Interviewer: This site on a DUF2384 domain-containing protein mixes charged arginines with nonpolar side chains, across helices and loops. How does a nanobody cover the greasy parts without burying a charge unpaired?

The target is: MSAVLDFQQFAQGLQAADRPLIAPERFAAAFHLRQQDLAELAHVHRATVSAAPANVKLQQFMRDTLRVLSAAMEINPDQAQAMYWYKNTPIPEFQHRTGEQLVSAGKTEAVISYLLSIASGSTG

The starting nanobody is: QLQLVESGGGLVQAGGSMRLSCAASGSIDDNMMGWHRQAPGKQRELVAAIEEFIIWYDDSVKGRFTISRDNTKNTVYLQMNSLKVEDTAVYYCARDQYYNGDRLYWGQGTQVTVSS

Designer: All the structures and binding outcomes here come from computation, not measurement. Numbering runs sequentially along each chain, without an antibody scheme, and residues are the binder's unless we assign them to the target.

Interviewer: Asp30 in CDR1 only grazes target Arg67. Is Asp30Arg an upgrade?

Designer: Yes, a predicted upgrade, and it carries forward. Arg30 forms a salt bridge with target Glu109 and rests against target Arg67, which gains a salt bridge to binder Glu52. Those pairings probably outweigh the repulsion between neighbouring arginines.

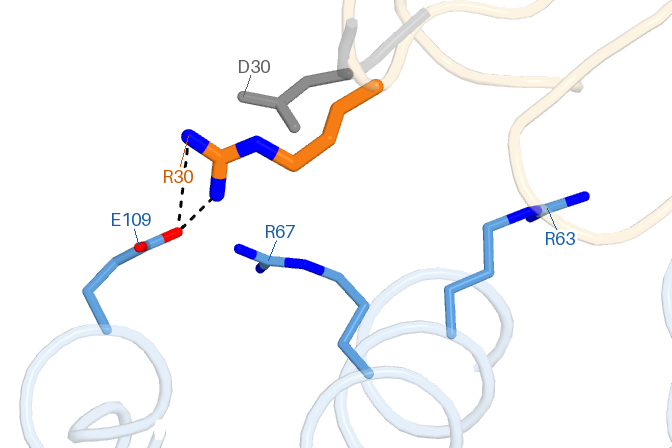
Asp30Arg beside target Arg63, Arg67 and Glu109, with the old side chain gray, the new one orange and target residues blue. The close-ups each come from a single predicted structure, whose polar contacts are dashed; only those that persist from model to model count as bonds in the text.

Interviewer: In CDR2, Glu51 pairs with target Arg63, while Phe53 lies against target Phe7, Ala11, Leu66 and Arg67. If the best design so far acquires Glu51Asp/Phe53Tyr, which way does binding move?

Designer: Probably nowhere; the prediction stays flat, so the pair is dropped. Asp51 keeps the salt bridge, and Tyr53 keeps the ring's contacts while adding a hydrogen bond to the backbone of target Arg67. An extra bond need not bring a net gain.

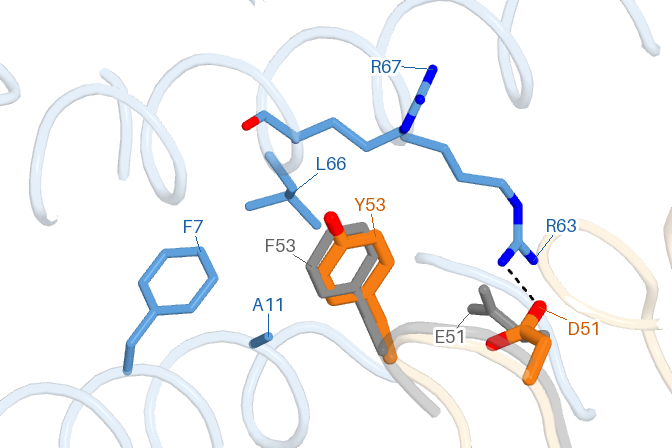
Glu51Asp/Phe53Tyr with target Phe7, Ala11, Arg63, Leu66 and Arg67.

Interviewer: Met32 in CDR1 touches Pro20, in a target loop. Does Met32Phe hurt binding?

Designer: Yes, it hurts predicted binding. Phe32 still meets that proline, but Trp56 loses contact with target Gln15. A rigid ring may fit less easily than flexible methionine.

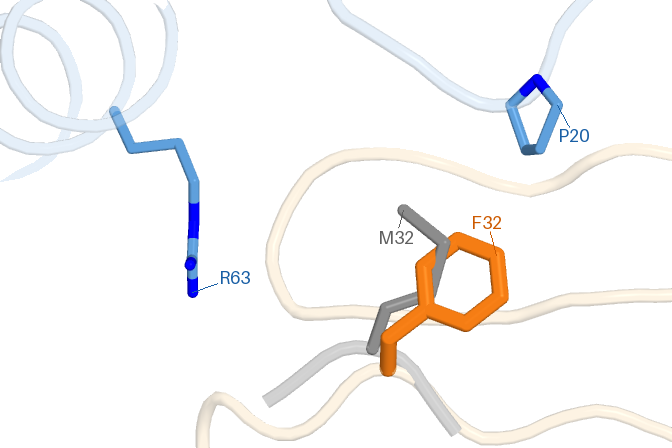
Met32Phe with target Pro20 and Arg63.

Interviewer: Phe53 sits against the target's helices, and Tyr99 in CDR3 against target Arg63. Good or bad for binding: Phe53Trp/Tyr99Arg?

Designer: Very bad, as modelled. No reliable bound arrangement emerges. Extra bulk or a positive charge near target Arg63 could be responsible, but this round cannot separate them.

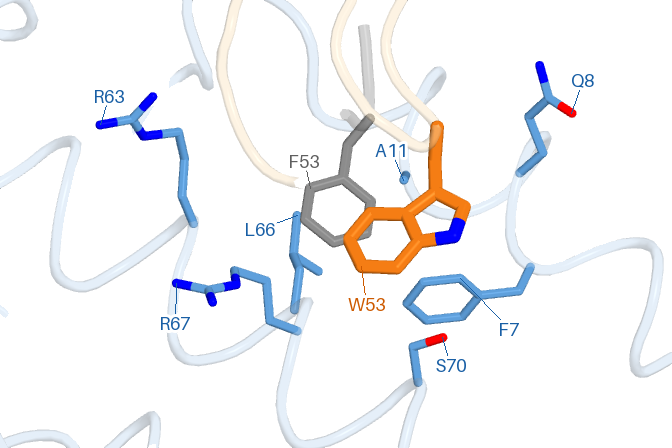
Phe53Trp with target residues including Phe7, Ala11, Leu66 and Arg67.

Interviewer: Ala49 in CDR2 also touches target Pro20. Does Ala49Met raise, lower or preserve binding?

Designer: It lowers predicted binding sharply. The binder's placement becomes uncertain, perhaps because a long side chain has no room beside the proline.

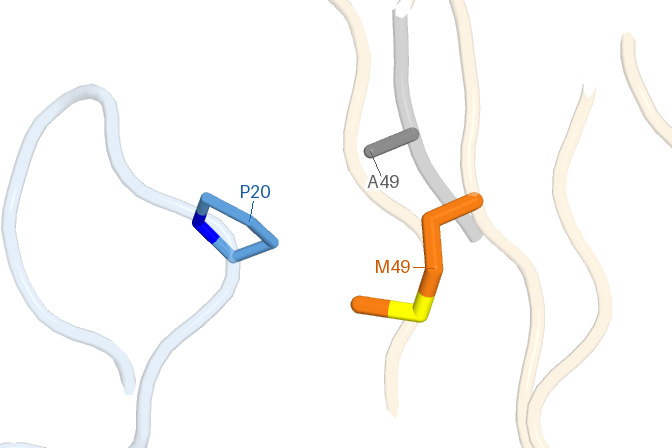
Ala49Met with target Pro20.

Interviewer: Back to Glu51, which leans on target Arg63 and pairs with its charge. Is Glu51Asp alone an upgrade?

Designer: Yes, a computed upgrade, and it joins Arg30. The salt bridge survives and Phe53 now reaches target Arg63, although contacts with target Ile22 and Val56 are lost. The shorter acid may position the arginine better. This also suggests that Phe53Tyr cancels the benefit in the earlier pair.

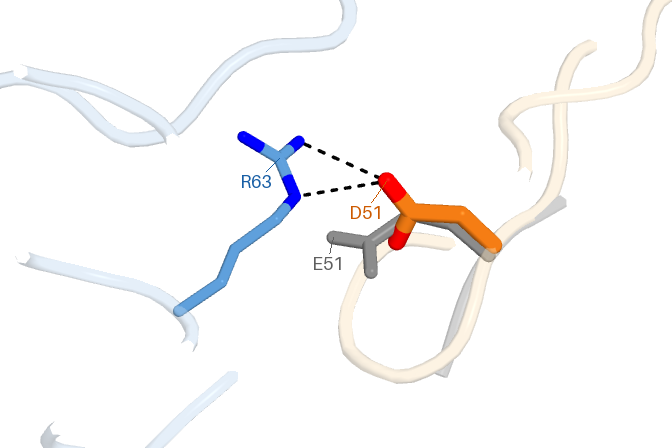
Glu51Asp with target Arg63.

Interviewer: Ile54 in CDR2 nestles against target Gln15, Pro20 and Leu21. Where would binding go with Ile54Pro?

Designer: Far downward, the prediction says, with no dependable complex. Proline removes a backbone hydrogen-bond donor and restricts the chain, so it may distort CDR2.

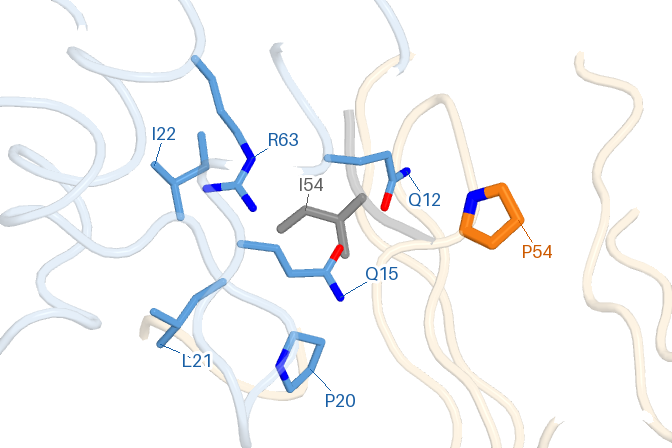
Ile54Pro laid onto the earlier design's pose, near target Gln15, Pro20, Leu21 and Ile22.

Interviewer: Tyr98 in CDR3 now just brushes target Arg19, Pro20 and Ala54. Does Tyr98Gly hurt?

Designer: No, expected binding is essentially unchanged. Glycine makes no lasting contact, so the ring seems to contribute little in this design. With nothing gained, Tyr98 stays.

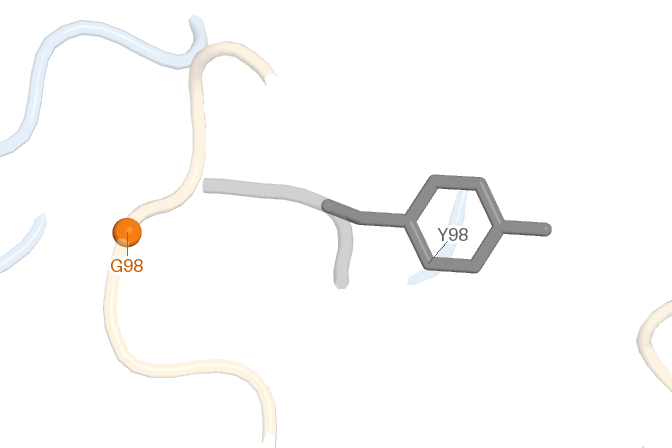
Tyr98Gly, with the old binder laid onto the new pose and no target residue close enough to draw.

Interviewer: Phe53 contacts target Phe7, Ala11, Arg63, Leu66 and Arg67. Is Phe53Gln good or bad?

Designer: Bad, by a large predicted margin, and the binder finds no convincing position. Polar glutamine presumably cannot replace a flat ring among nonpolar side chains and the hydrocarbon stems of arginines.

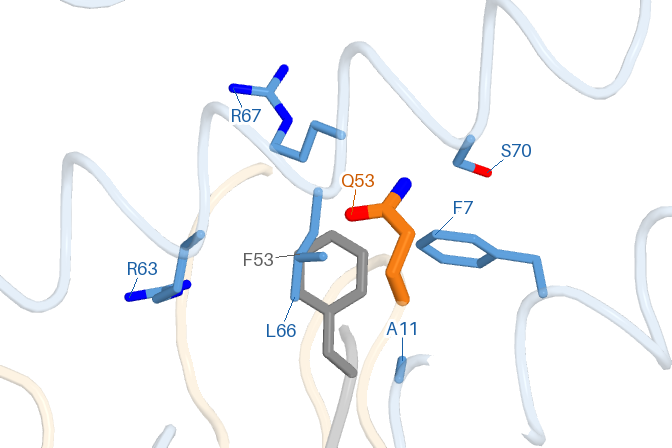
Phe53Gln with target Phe7, Ala11, Arg63, Leu66 and Arg67.

Interviewer: Trp56 in CDR2 covers target Asp18, Arg19 and Pro20. Does Trp56Lys raise, lower or preserve binding?

Designer: It lowers modelled binding. Lys56 touches target Gln15 and Pro20 and hydrogen-bonds to the backbone of target Ala17. Meanwhile, Ile55's backbone hydrogen bond switches from target Gln15 to target Gln12. A thin, charged chain probably covers this loop less well than a ring.

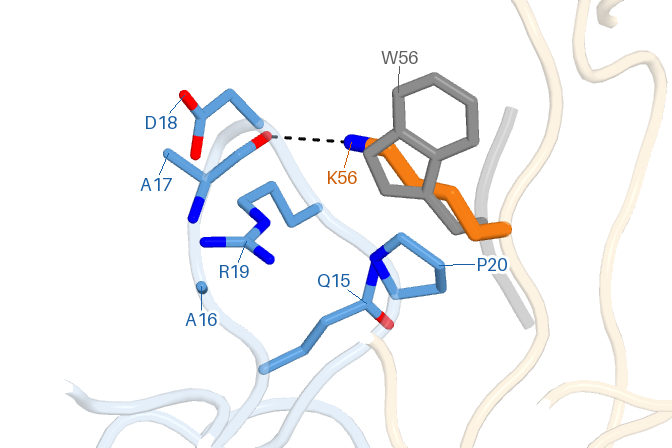
Trp56Lys along the target stretch from Gln15 to Pro20.

Interviewer: Phe53 still occupies the helical patch around target Phe7 and Leu66. Is Phe53Trp by itself an upgrade?

Designer: No, a predicted downgrade. Tryptophan keeps the same partners and adds target Gln8, so the contacts don't explain the loss; the larger ring may fit awkwardly. The drop is smaller than with Phe53Trp/Tyr99Arg, hinting that Arg99 does harm too, though the parent designs differ.

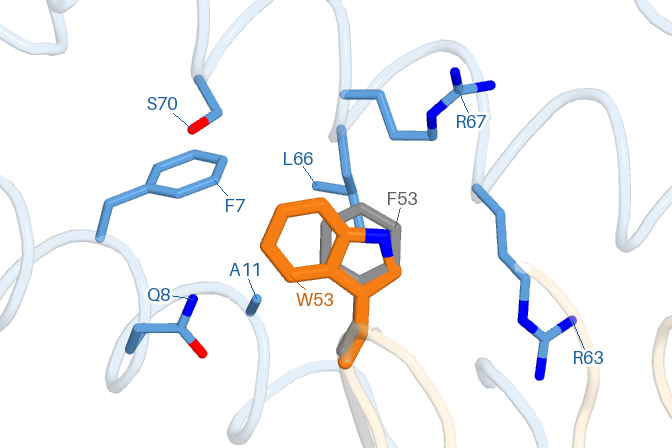
Phe53Trp with target Phe7, Gln8, Ala11, Arg63, Leu66 and Arg67.

Interviewer: Met32 touches target Pro20, whereas Asp102 in CDR3 has no consistent target partner. Suppose the best design so far takes Met32Phe/Asp102Leu. Which way does binding move?

Designer: Downward, according to the prediction. Phe32 retains the proline contact and Leu102 finds no stable partner. That agrees with Met32Phe alone, and leaves the effect of Asp102Leu unresolved.

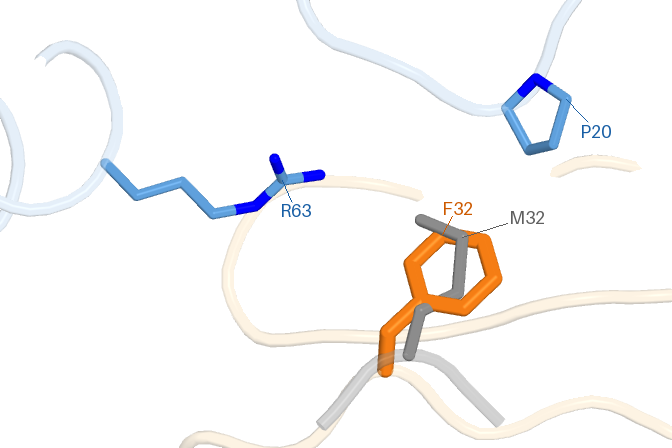
Met32Phe beside target Pro20 and Arg63.

Interviewer: Glu52 in CDR2 lies against target Arg67 and forms a salt bridge with it. Does Glu52Gln hurt?

Designer: Yes, it hurts computed binding. Gln52 loses the bridge and scarcely reaches the arginine. Since the two side chains are similar in size, charge is the likely difference.

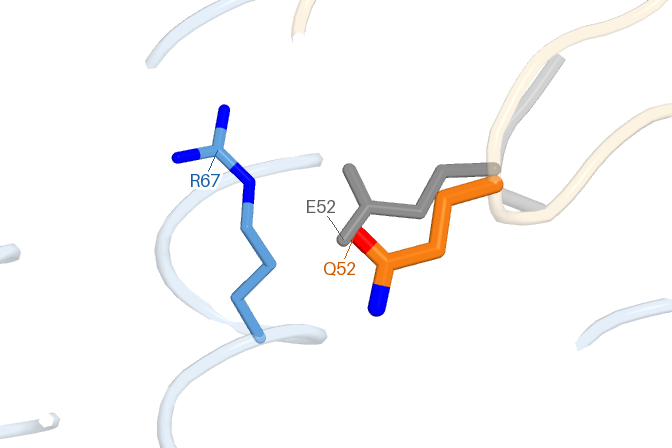
Glu52Gln with target Arg67.

Interviewer: Trp56 lies over target Asp18, Arg19 and Pro20, and Asp96 in CDR3 has no persistent target contact. Good or bad: Trp56Tyr/Asp96Ala?

Designer: Good, as predicted, and both carry forward. Tyr56 covers the same loop residues. Tyr98 regains target Val56, and Tyr99 adds contact with target Gln60 and a hydrogen bond to target Arg67, while Ala49 leaves target Pro20. A smaller ring or the loss of a charge may let CDR3 settle differently, but neither substitution can claim the credit alone.

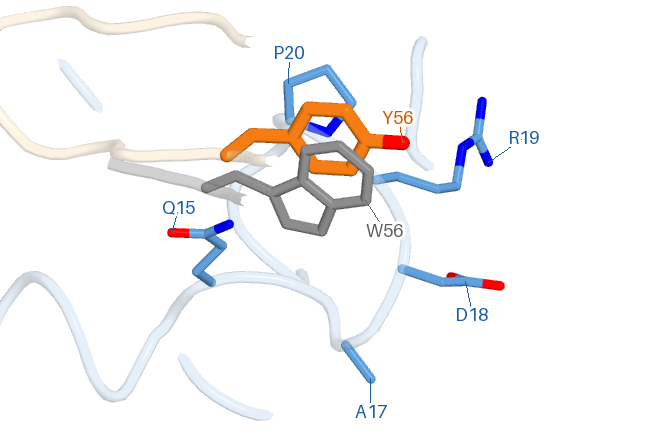
Trp56Tyr with target Gln15, Ala17, Asp18, Arg19 and Pro20.

Interviewer: Ile55 in CDR2 makes a backbone hydrogen bond to target Gln15. Does Ile55Thr raise, lower or preserve binding?

Designer: It greatly lowers expected binding. The bond moves to target Gln12, and Tyr99 loses both its packing and its hydrogen bond with target Arg67. Isoleucine may help hold CDR2 in shape, so that replacing it disturbs contacts elsewhere.

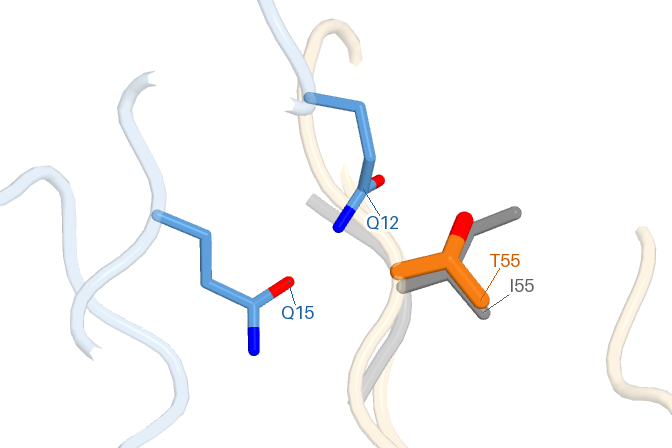
Ile55Thr with target Gln12 and Gln15.

Interviewer: Ile54 now rests on target Gln15 and Pro20. Is Ile54Tyr an upgrade?

Designer: No, a steep predicted downgrade, without a trustworthy bound structure. Tyrosine may be too large. Together with the proline result, this suggests that the position depends on isoleucine's particular shape.

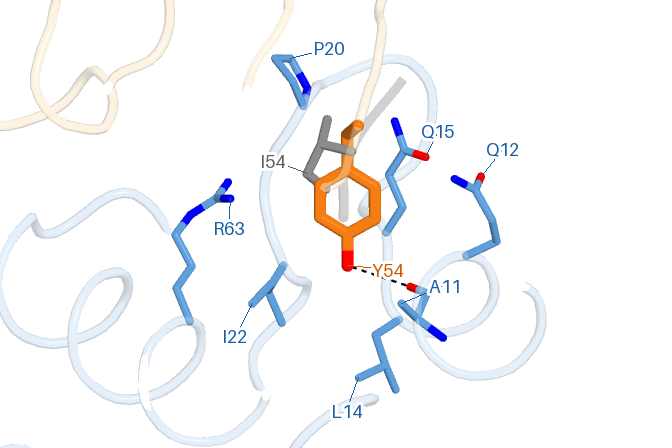
Ile54Tyr with target residues including Gln12, Gln15, Pro20 and Ile22.

Interviewer: Which design is best overall?

Designer: The one carrying Asp30Arg/Glu51Asp/Trp56Tyr/Asp96Ala. It is predicted to bind far better than the start, with a confidently modelled interface.

Its sequence is: QLQLVESGGGLVQAGGSMRLSCAASGSIDRNMMGWHRQAPGKQRELVAAIDEFIIYYDDSVKGRFTISRDNTKNTVYLQMNSLKVEDTAVYYCARAQYYNGDRLYWGQGTQVTVSS

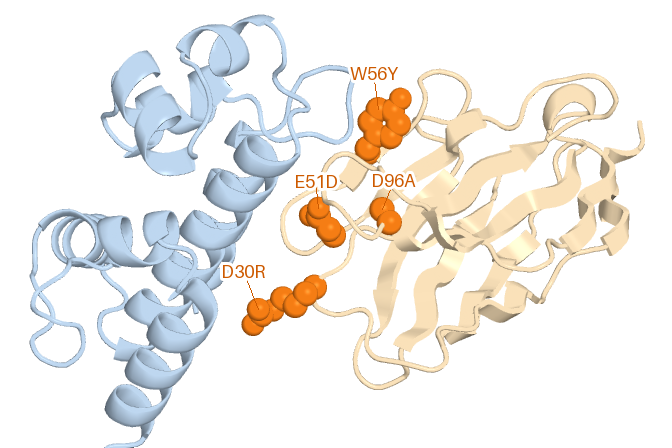
The whole final complex, with the target pale blue, the binder pale orange and side chains that differ from the start as orange spheres.

Interviewer: So what does this target want from a binder?

Designer: The predictions favor an interface centred on CDR2, with matched charges: a short acid at 51 for target Arg63, glutamate at 52 for target Arg67, and CDR1's Arg30 for target Glu109. On the helical patch they favor phenylalanine at 53, where tyrosine offers no evident gain and tryptophan or glutamine does worse.

Around target Gln15 and Pro20, they favor flexible Met32, small Ala49, isoleucines at 54 and 55, and an aromatic ring at 56, with Tyr56 supported only alongside Ala96. In CDR3, Tyr99 meets both of the target's helical arginines, while Tyr98 looks less important. They argue against adding bulk at 32, 49 or 54, putting proline at 54, threonine at 55 or lysine at 56, and neutralizing Glu52.